The target is a GyrI-like domain-containing protein from Streptomyces.

Target sequence: LGRTQLAVEALRELLDPEAERTAALDVMPAQQVFAVSLDVPEGADLSWYDSAMRDLDAAAGRRPVLPAGGRYEHELFTEGHGRATVYLPADVPLPPGAPDTVRELRLPRRTAVVATHLGPHDDLDLTYGAVGSFAARNGLRAQSIVEEVYLVGPRDTDEPDRWRTLVAWLVEPDAD

Starting minibinder sequence: MSNLNKLIGLYIELAENLYELNQFLVAYDAGSDMSDEETEERAKELKEEHFKIKKKIEEARKEQ

Every structure and binding outcome described here is a computational prediction, not a measurement.

How would you characterise the impact of Asp36Glu on the starting binder's predicted bound state?

Result: The bound state is essentially unaltered. Asp36, in the binder's second helix, rests against the target's Thr4. Glutamate keeps the charge but only grazes Thr4, suggesting that this contact matters little. The starting design remains the reference, the best design so far.

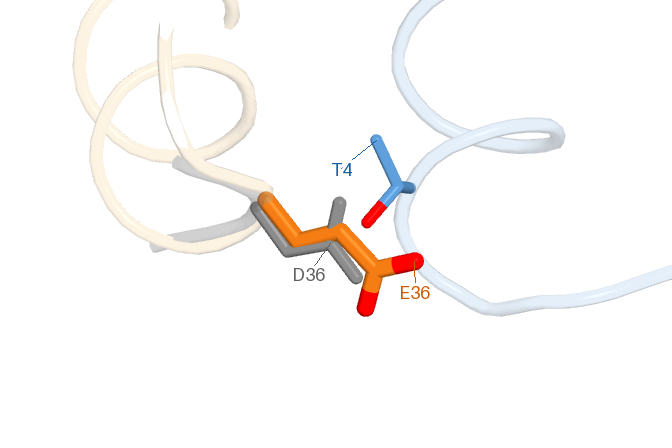
Asp36Glu beside the target's Thr4, with the old side chain in gray, the new one in orange and the target in blue. Only one of the repeated predictions is pictured each time, with dashes for its possible hydrogen bonds; the text follows the consensus of the predictions, so the two can differ.

Does Glu16Gln strengthen the binder's predicted hold on the target?

Result: No, it stays roughly where it was. Neither glutamate nor its uncharged counterpart makes a lasting target contact from this spot in the first helix. The substitution is dropped.

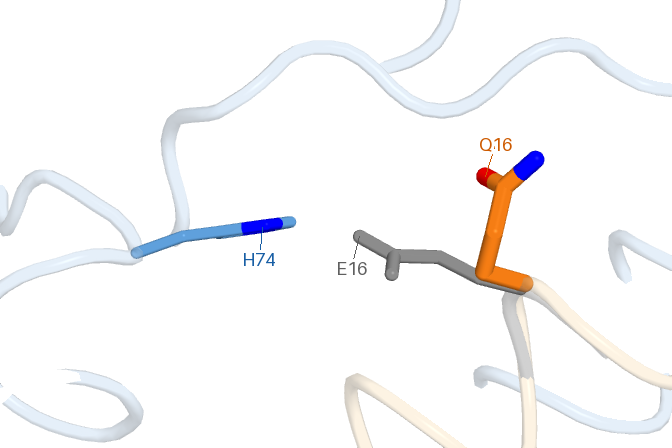
Glu16Gln with the target's His74.

Is the Ile8Ala+Leu46Arg mutant predicted to bind more tightly than the reference?

Result: No; predicted binding is weaker. In the reference, the first helix's Ile8 sits against the target's Phe77, Asp125 and Tyr128, and the second helix's Leu46 meets the target's Leu11. The mutant cannot be placed on the target with confidence, so its contacts are unknown. Alanine may leave a gap, and arginine may bring charge to a greasy patch, but the two effects cannot be separated. Neither substitution is kept.

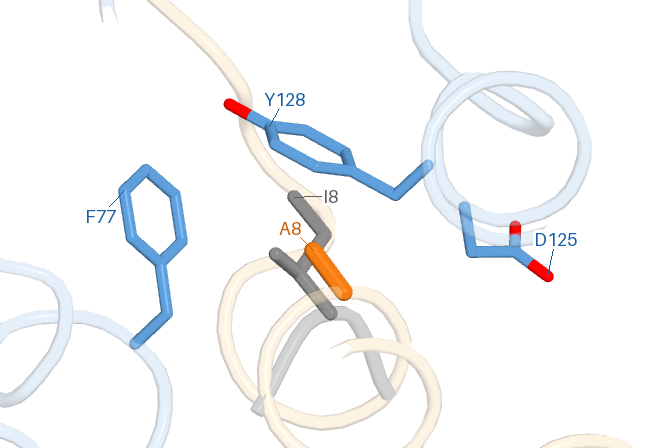
Ile8Ala with the target's Phe77, Asp125 and Tyr128.

Would Arg61Met make this binder's predicted binding worse or better?

Result: Neither. Arg61, near the end of the second helix, forms a salt bridge with the target's Asp125, whereas neutral methionine finds no stable partner. The bridge appears dispensable, perhaps because water competes for both charges. The reference stays as it is.

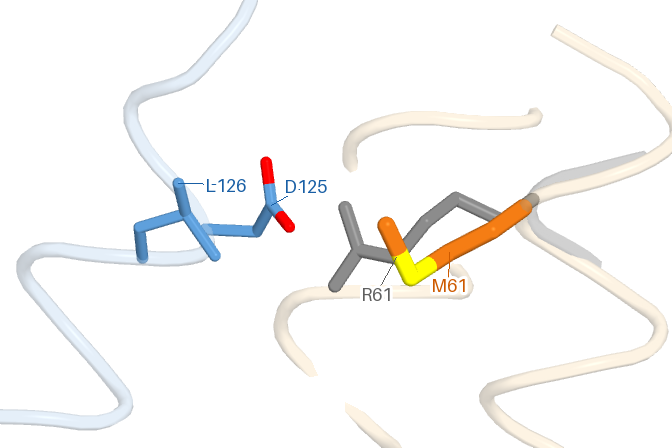
Arg61Met with the target's Asp125 and Leu126.

How would you summarise the binding consequence of Leu18Glu?

Result: Enhanced predicted binding. Leu18, in the binder's first helix, lies against the target's Leu15 and Ser133. Glutamate still touches Leu15 and now forms a hydrogen bond with Ser133. It plausibly suits this mixed surface because it offers a hydrocarbon stem to the leucine and a polar tip to the serine. This mutant becomes the reference.

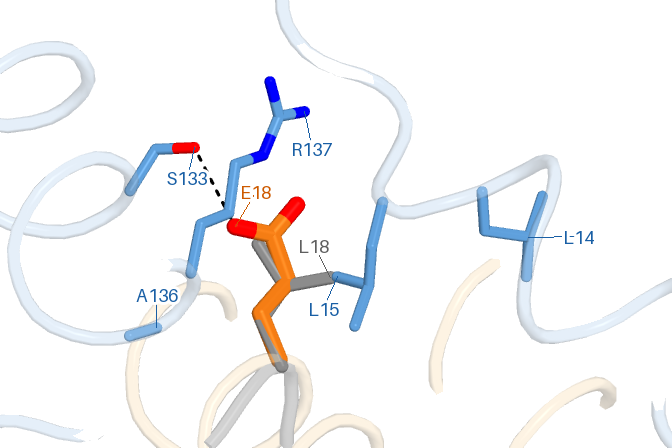
Leu18Glu with the target's Leu14, Leu15, Ser133, Ala136 and Arg137.

What does Ala15Gly do to the modelled bound state?

Result: It is predicted to be stabilised. The binder's Ala15 presses on the target's Gly132 and Trp169, while glycine only brushes these and Ala136. Nearby, the binder's Tyr11 gains contact with the target's Tyr128. Glycine usually costs helix stability, but losing the methyl group may let the first helix settle more snugly here. The substitution joins the reference.

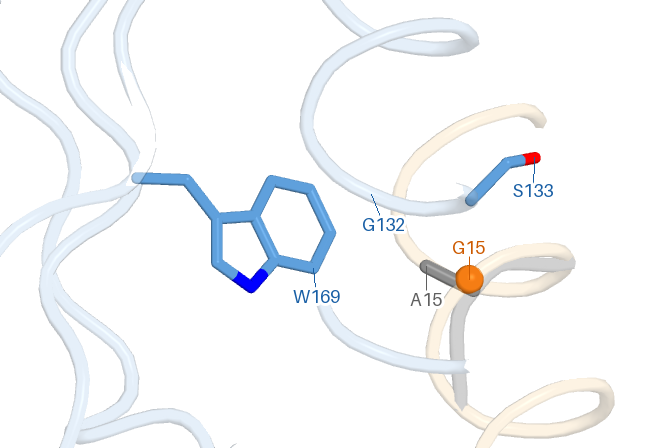
Ala15Gly with the target's Gly132, Ser133 and Trp169.

Does Asn22Asp strengthen the binder's computed grip?

Result: No, predicted binding gets far weaker. Asn22, in the first helix, forms a hydrogen bond to the backbone of the target's Ala136 and touches both Ala136 and Arg137. Aspartate retains only the packing against Ala136. The likely reason is that asparagine's amide can donate a hydrogen bond to a backbone carbonyl, whereas a charged carboxylate cannot and is repelled by it. Asn22 stays.

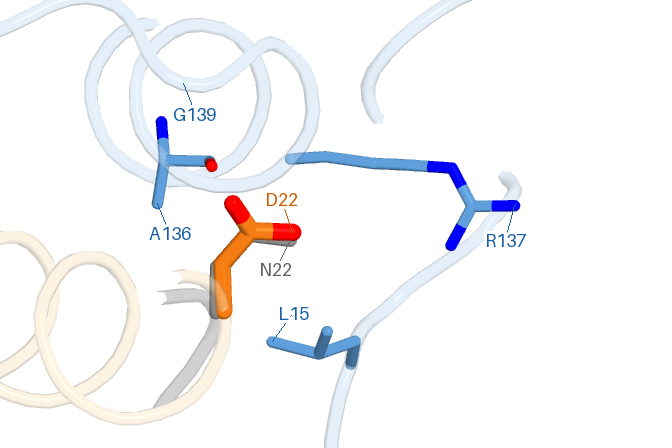
Asn22Asp with the target's Leu15, Ala136, Arg137 and Gly139.

Is the Asn5Met+Leu21Ile mutant expected to bind more tightly than the reference?

Result: Yes, it is predicted to bind more tightly. Both positions lie in the first helix. Asn5 touches only the target's Phe77, while methionine reaches Leu76 as well. At position 21, isoleucine keeps the target's Leu11 and trades Leu14 for Leu15. Both new side chains are nonpolar and meet nonpolar partners, so either or both could account for the gain. The pair is carried forward.

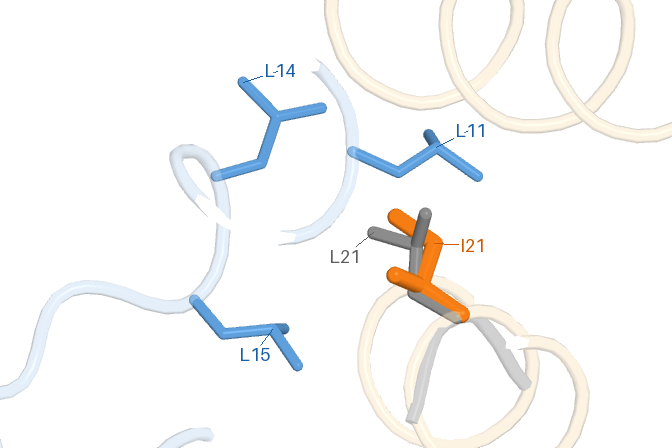
Leu21Ile with the target's Leu11, Leu14 and Leu15.

Would Lys54Met leave modelled binding worse or better?

Result: Neither worse nor better. This second-helix position has no persistent contact with the target as lysine or as methionine, so the new hydrophobic side chain seems to have nothing to engage. The reference keeps Lys54.

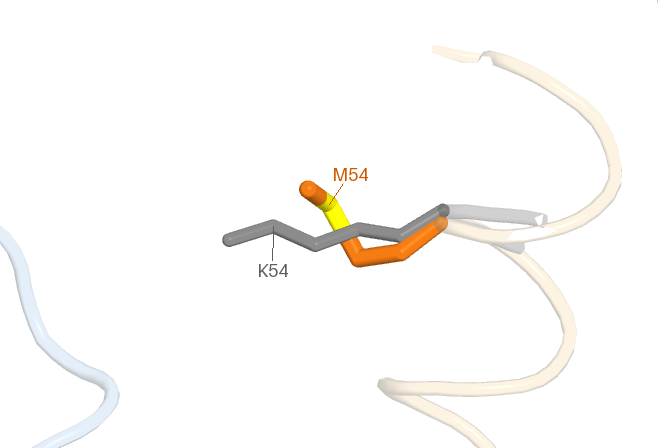
Lys54Met, with no target residue close enough to be drawn.

What is the consequence of Glu18Leu+Thr39Ile for binding?

Result: Reduced predicted binding. Leucine at binder position 18 touches the target's Leu15 and Ser133 but cannot make glutamate's hydrogen bond. In the second helix, isoleucine meets the target's Thr4 just as Thr39 does. Elsewhere, the binder's Asn22 loses its bond to the target's Ala136 backbone, and the binder's Glu16 gains one to the target's His74. Position 18 is the likelier cause, though this pair alone cannot show it. Both substitutions are set aside.

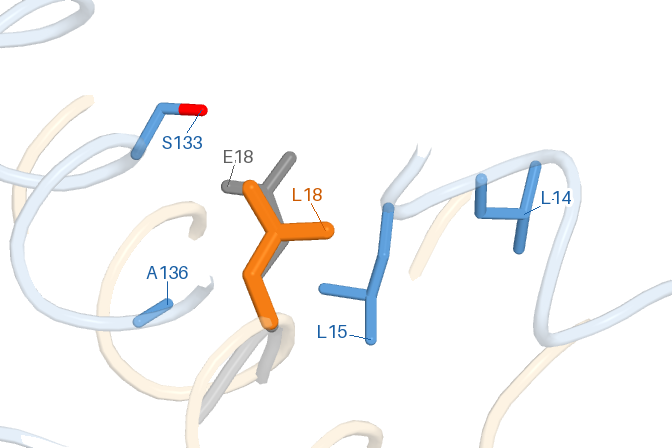
Glu18Leu in the double mutant, with the target's Leu14, Leu15, Ser133 and Ala136.

How does Glu18Leu on its own affect the modelled bound state?

Result: It is predicted to be destabilised. The same changes recur: the hydrogen bonds to the target's Ser133 and Ala136 disappear, and the one to His74 appears. Leucine at 18 is therefore enough to cause a loss, possibly in part by disturbing the binder's Asn22 one helical turn away. Glu18 remains in the reference.

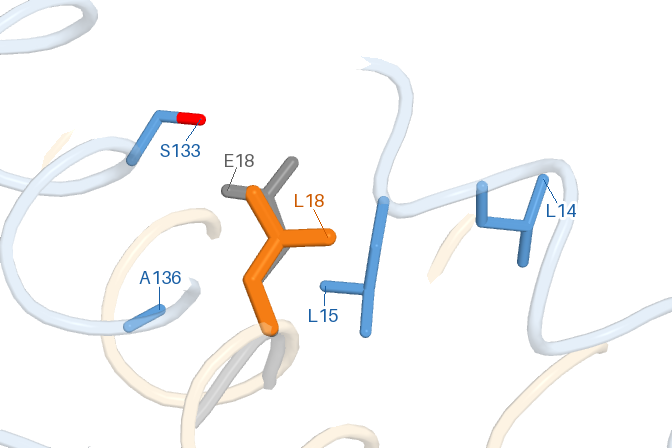
Glu18Leu alone, with the target's Leu14, Leu15, Ser133 and Ala136.

Does Glu63Lys strengthen the predicted hold on the target?

Result: No, it stays about level. Position 63 lies at the tail of the binder's second helix, and neither side chain engages the target, which probably explains why reversing the charge is tolerated. The substitution is not adopted.

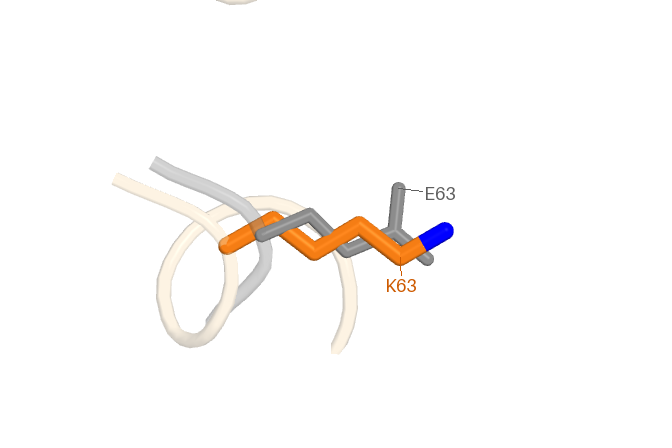
Glu63Lys, with no target residue near enough to be shown.

Is the Ile12Val+Leu25Ile mutant computed to bind more tightly than the reference?

Result: No; predicted binding is weaker. The first helix's Ile12 nestles among the target's His74, Phe77, Thr78, Tyr128 and Trp169. Valine, one carbon smaller, loses Phe77 and Tyr128. Further along that helix, isoleucine at 25 keeps leucine's contacts with the target's Leu11 and Arg12, and the binder's Asn22 picks up the target's Leu15. An underfilled aromatic pocket is a reasonable explanation, although neither substitution is tested alone. The reference is unchanged.

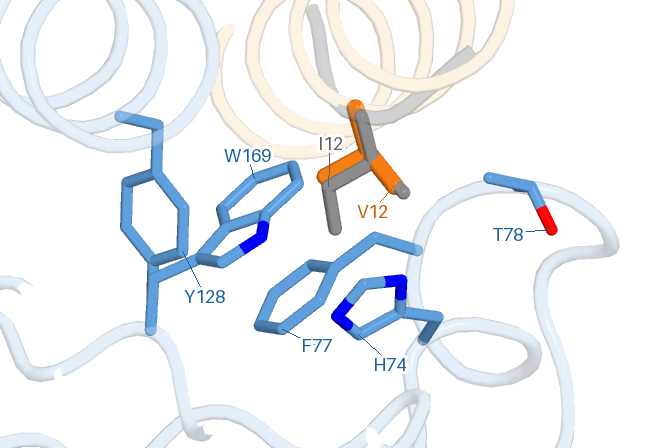
Ile12Val with the target's His74, Phe77, Thr78, Tyr128 and Trp169.

Would Thr39Ile by itself make predicted binding worse or better?

Result: Neither. Threonine and isoleucine both branch close to the backbone, and both rest on the target's Thr4, so the hydroxyl group seems unimportant. This supports tracing the loss in Glu18Leu+Thr39Ile to position 18. Thr39 is retained.

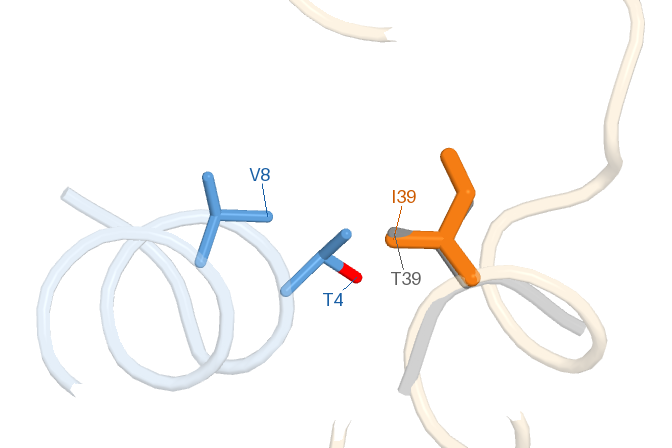
Thr39Ile with the target's Thr4 and Val8.

How would you sum up the effect of Phe24Leu on binding?

Result: Essentially unaltered predicted binding. The first helix's Phe24 covers the target's Val8 and Leu11, while leucine merely skims Leu11. The binder also loses the contacts from its Leu25 to the target's Leu11 and from its Ala43 to the target's Ala7, though its Glu16 gains the hydrogen bond to His74. The contacts do not clearly explain why so much lost packing is tolerated. The reference keeps Phe24.

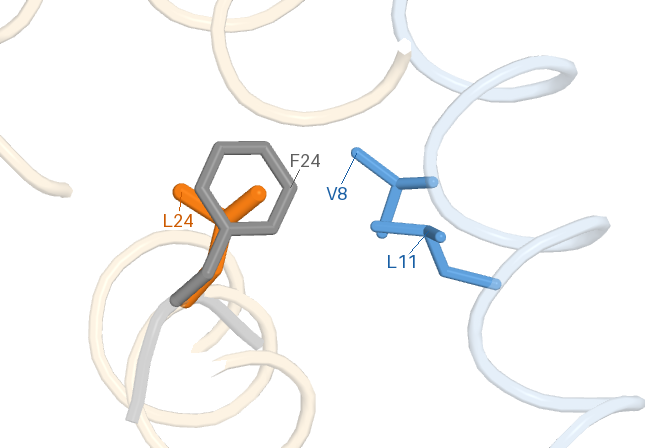
Phe24Leu with the target's Val8 and Leu11.

What impact does Tyr28Ser have on the computed bound state?

Result: The bound state is about as stable as before. Tyr28, late in the binder's first helix, leans on the target's Val8, which the much smaller serine hardly reaches. The ring apparently contributes little here. The substitution is not carried forward.

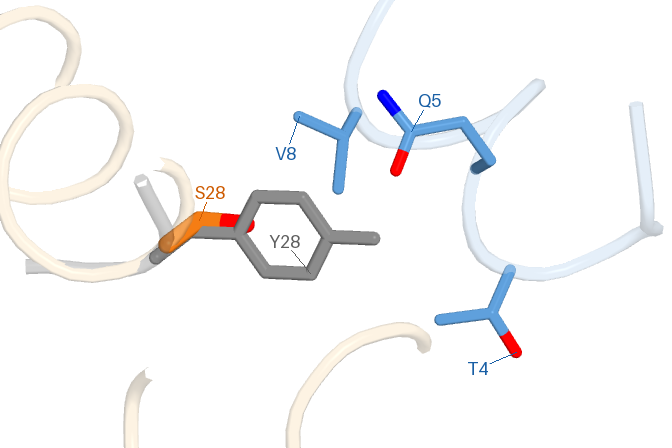
Tyr28Ser with the target's Thr4, Gln5 and Val8.

Does Phe51Asp strengthen the binder's modelled hold on the target?

Result: Yes, it strengthens predicted binding. The second helix's Phe51 touches the target's Leu14, whereas aspartate has no regular target partner. The binder's Lys47 now meets the target's Ala10, and its Glu16 bonds to the target's His74, while its Glu40 loses both packing and hydrogen bonds with the target's Thr4. Removing the ring may let the helix shift, but the contacts give no clear reason for the gain. The His74 bond is a doubtful explanation, since it also appears in mutants that do not improve. This mutant becomes the reference.

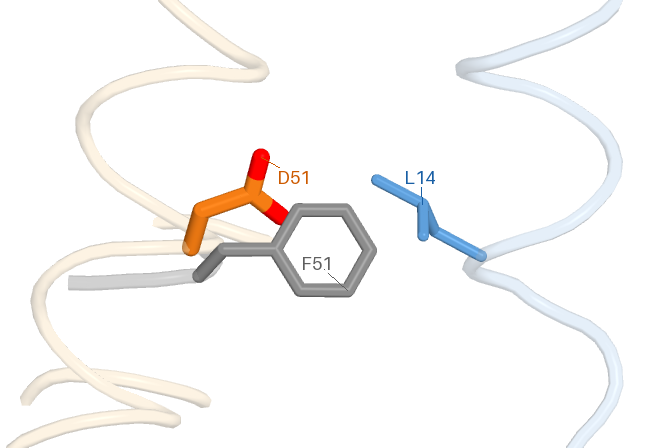
Phe51Asp with the target's Leu14.

The best design overall carries Asn5Met+Ala15Gly+Leu18Glu+Leu21Ile+Phe51Asp. It is predicted to bind far better than the starting design, with a confidently modelled interface.

Final sequence: MSNLMKLIGLYIELGENEYEINQFLVAYDAGSDMSDEETEERAKELKEEHDKIKKKIEEARKEQ

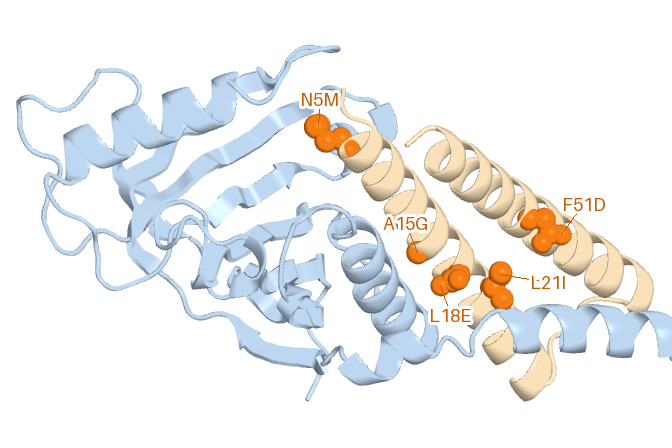
The whole final complex, with the target in pale blue, the binder in pale orange and the side chains that differ from the start as orange spheres.

The predictions favor a binder whose first helix carries most of the interface. Ile8 and Ile12 fill the surface around the target's Phe77 and Tyr128, and shrinking them is best avoided, though each is tested only alongside another substitution. Met5 and Ile21, favored as a pair, supply nonpolar contacts to the target's Leu76 and Phe77 and to its Leu11 and Leu15, respectively. The binder's Tyr11 and Tyr19 also make broad contacts but are untested.

In the middle of that helix, the predictions prefer glycine to alanine at 15, facing the target's Gly132 and Trp169. They prefer glutamate to leucine at 18, although its hydrogen bond to the target's Ser133 is absent from the final model. The clearest warning concerns position 22: keep asparagine, a hydrogen-bond donor for the target's Ala136 backbone, and avoid aspartate.

On the second helix, aspartate is favored over phenylalanine at 51, so more hydrophobic contact does not always help. The single substitutions tried at binder positions 16, 24, 28, 36, 39, 54, 61 and 63 leave predicted binding about the same, making these the likeliest places to tolerate change.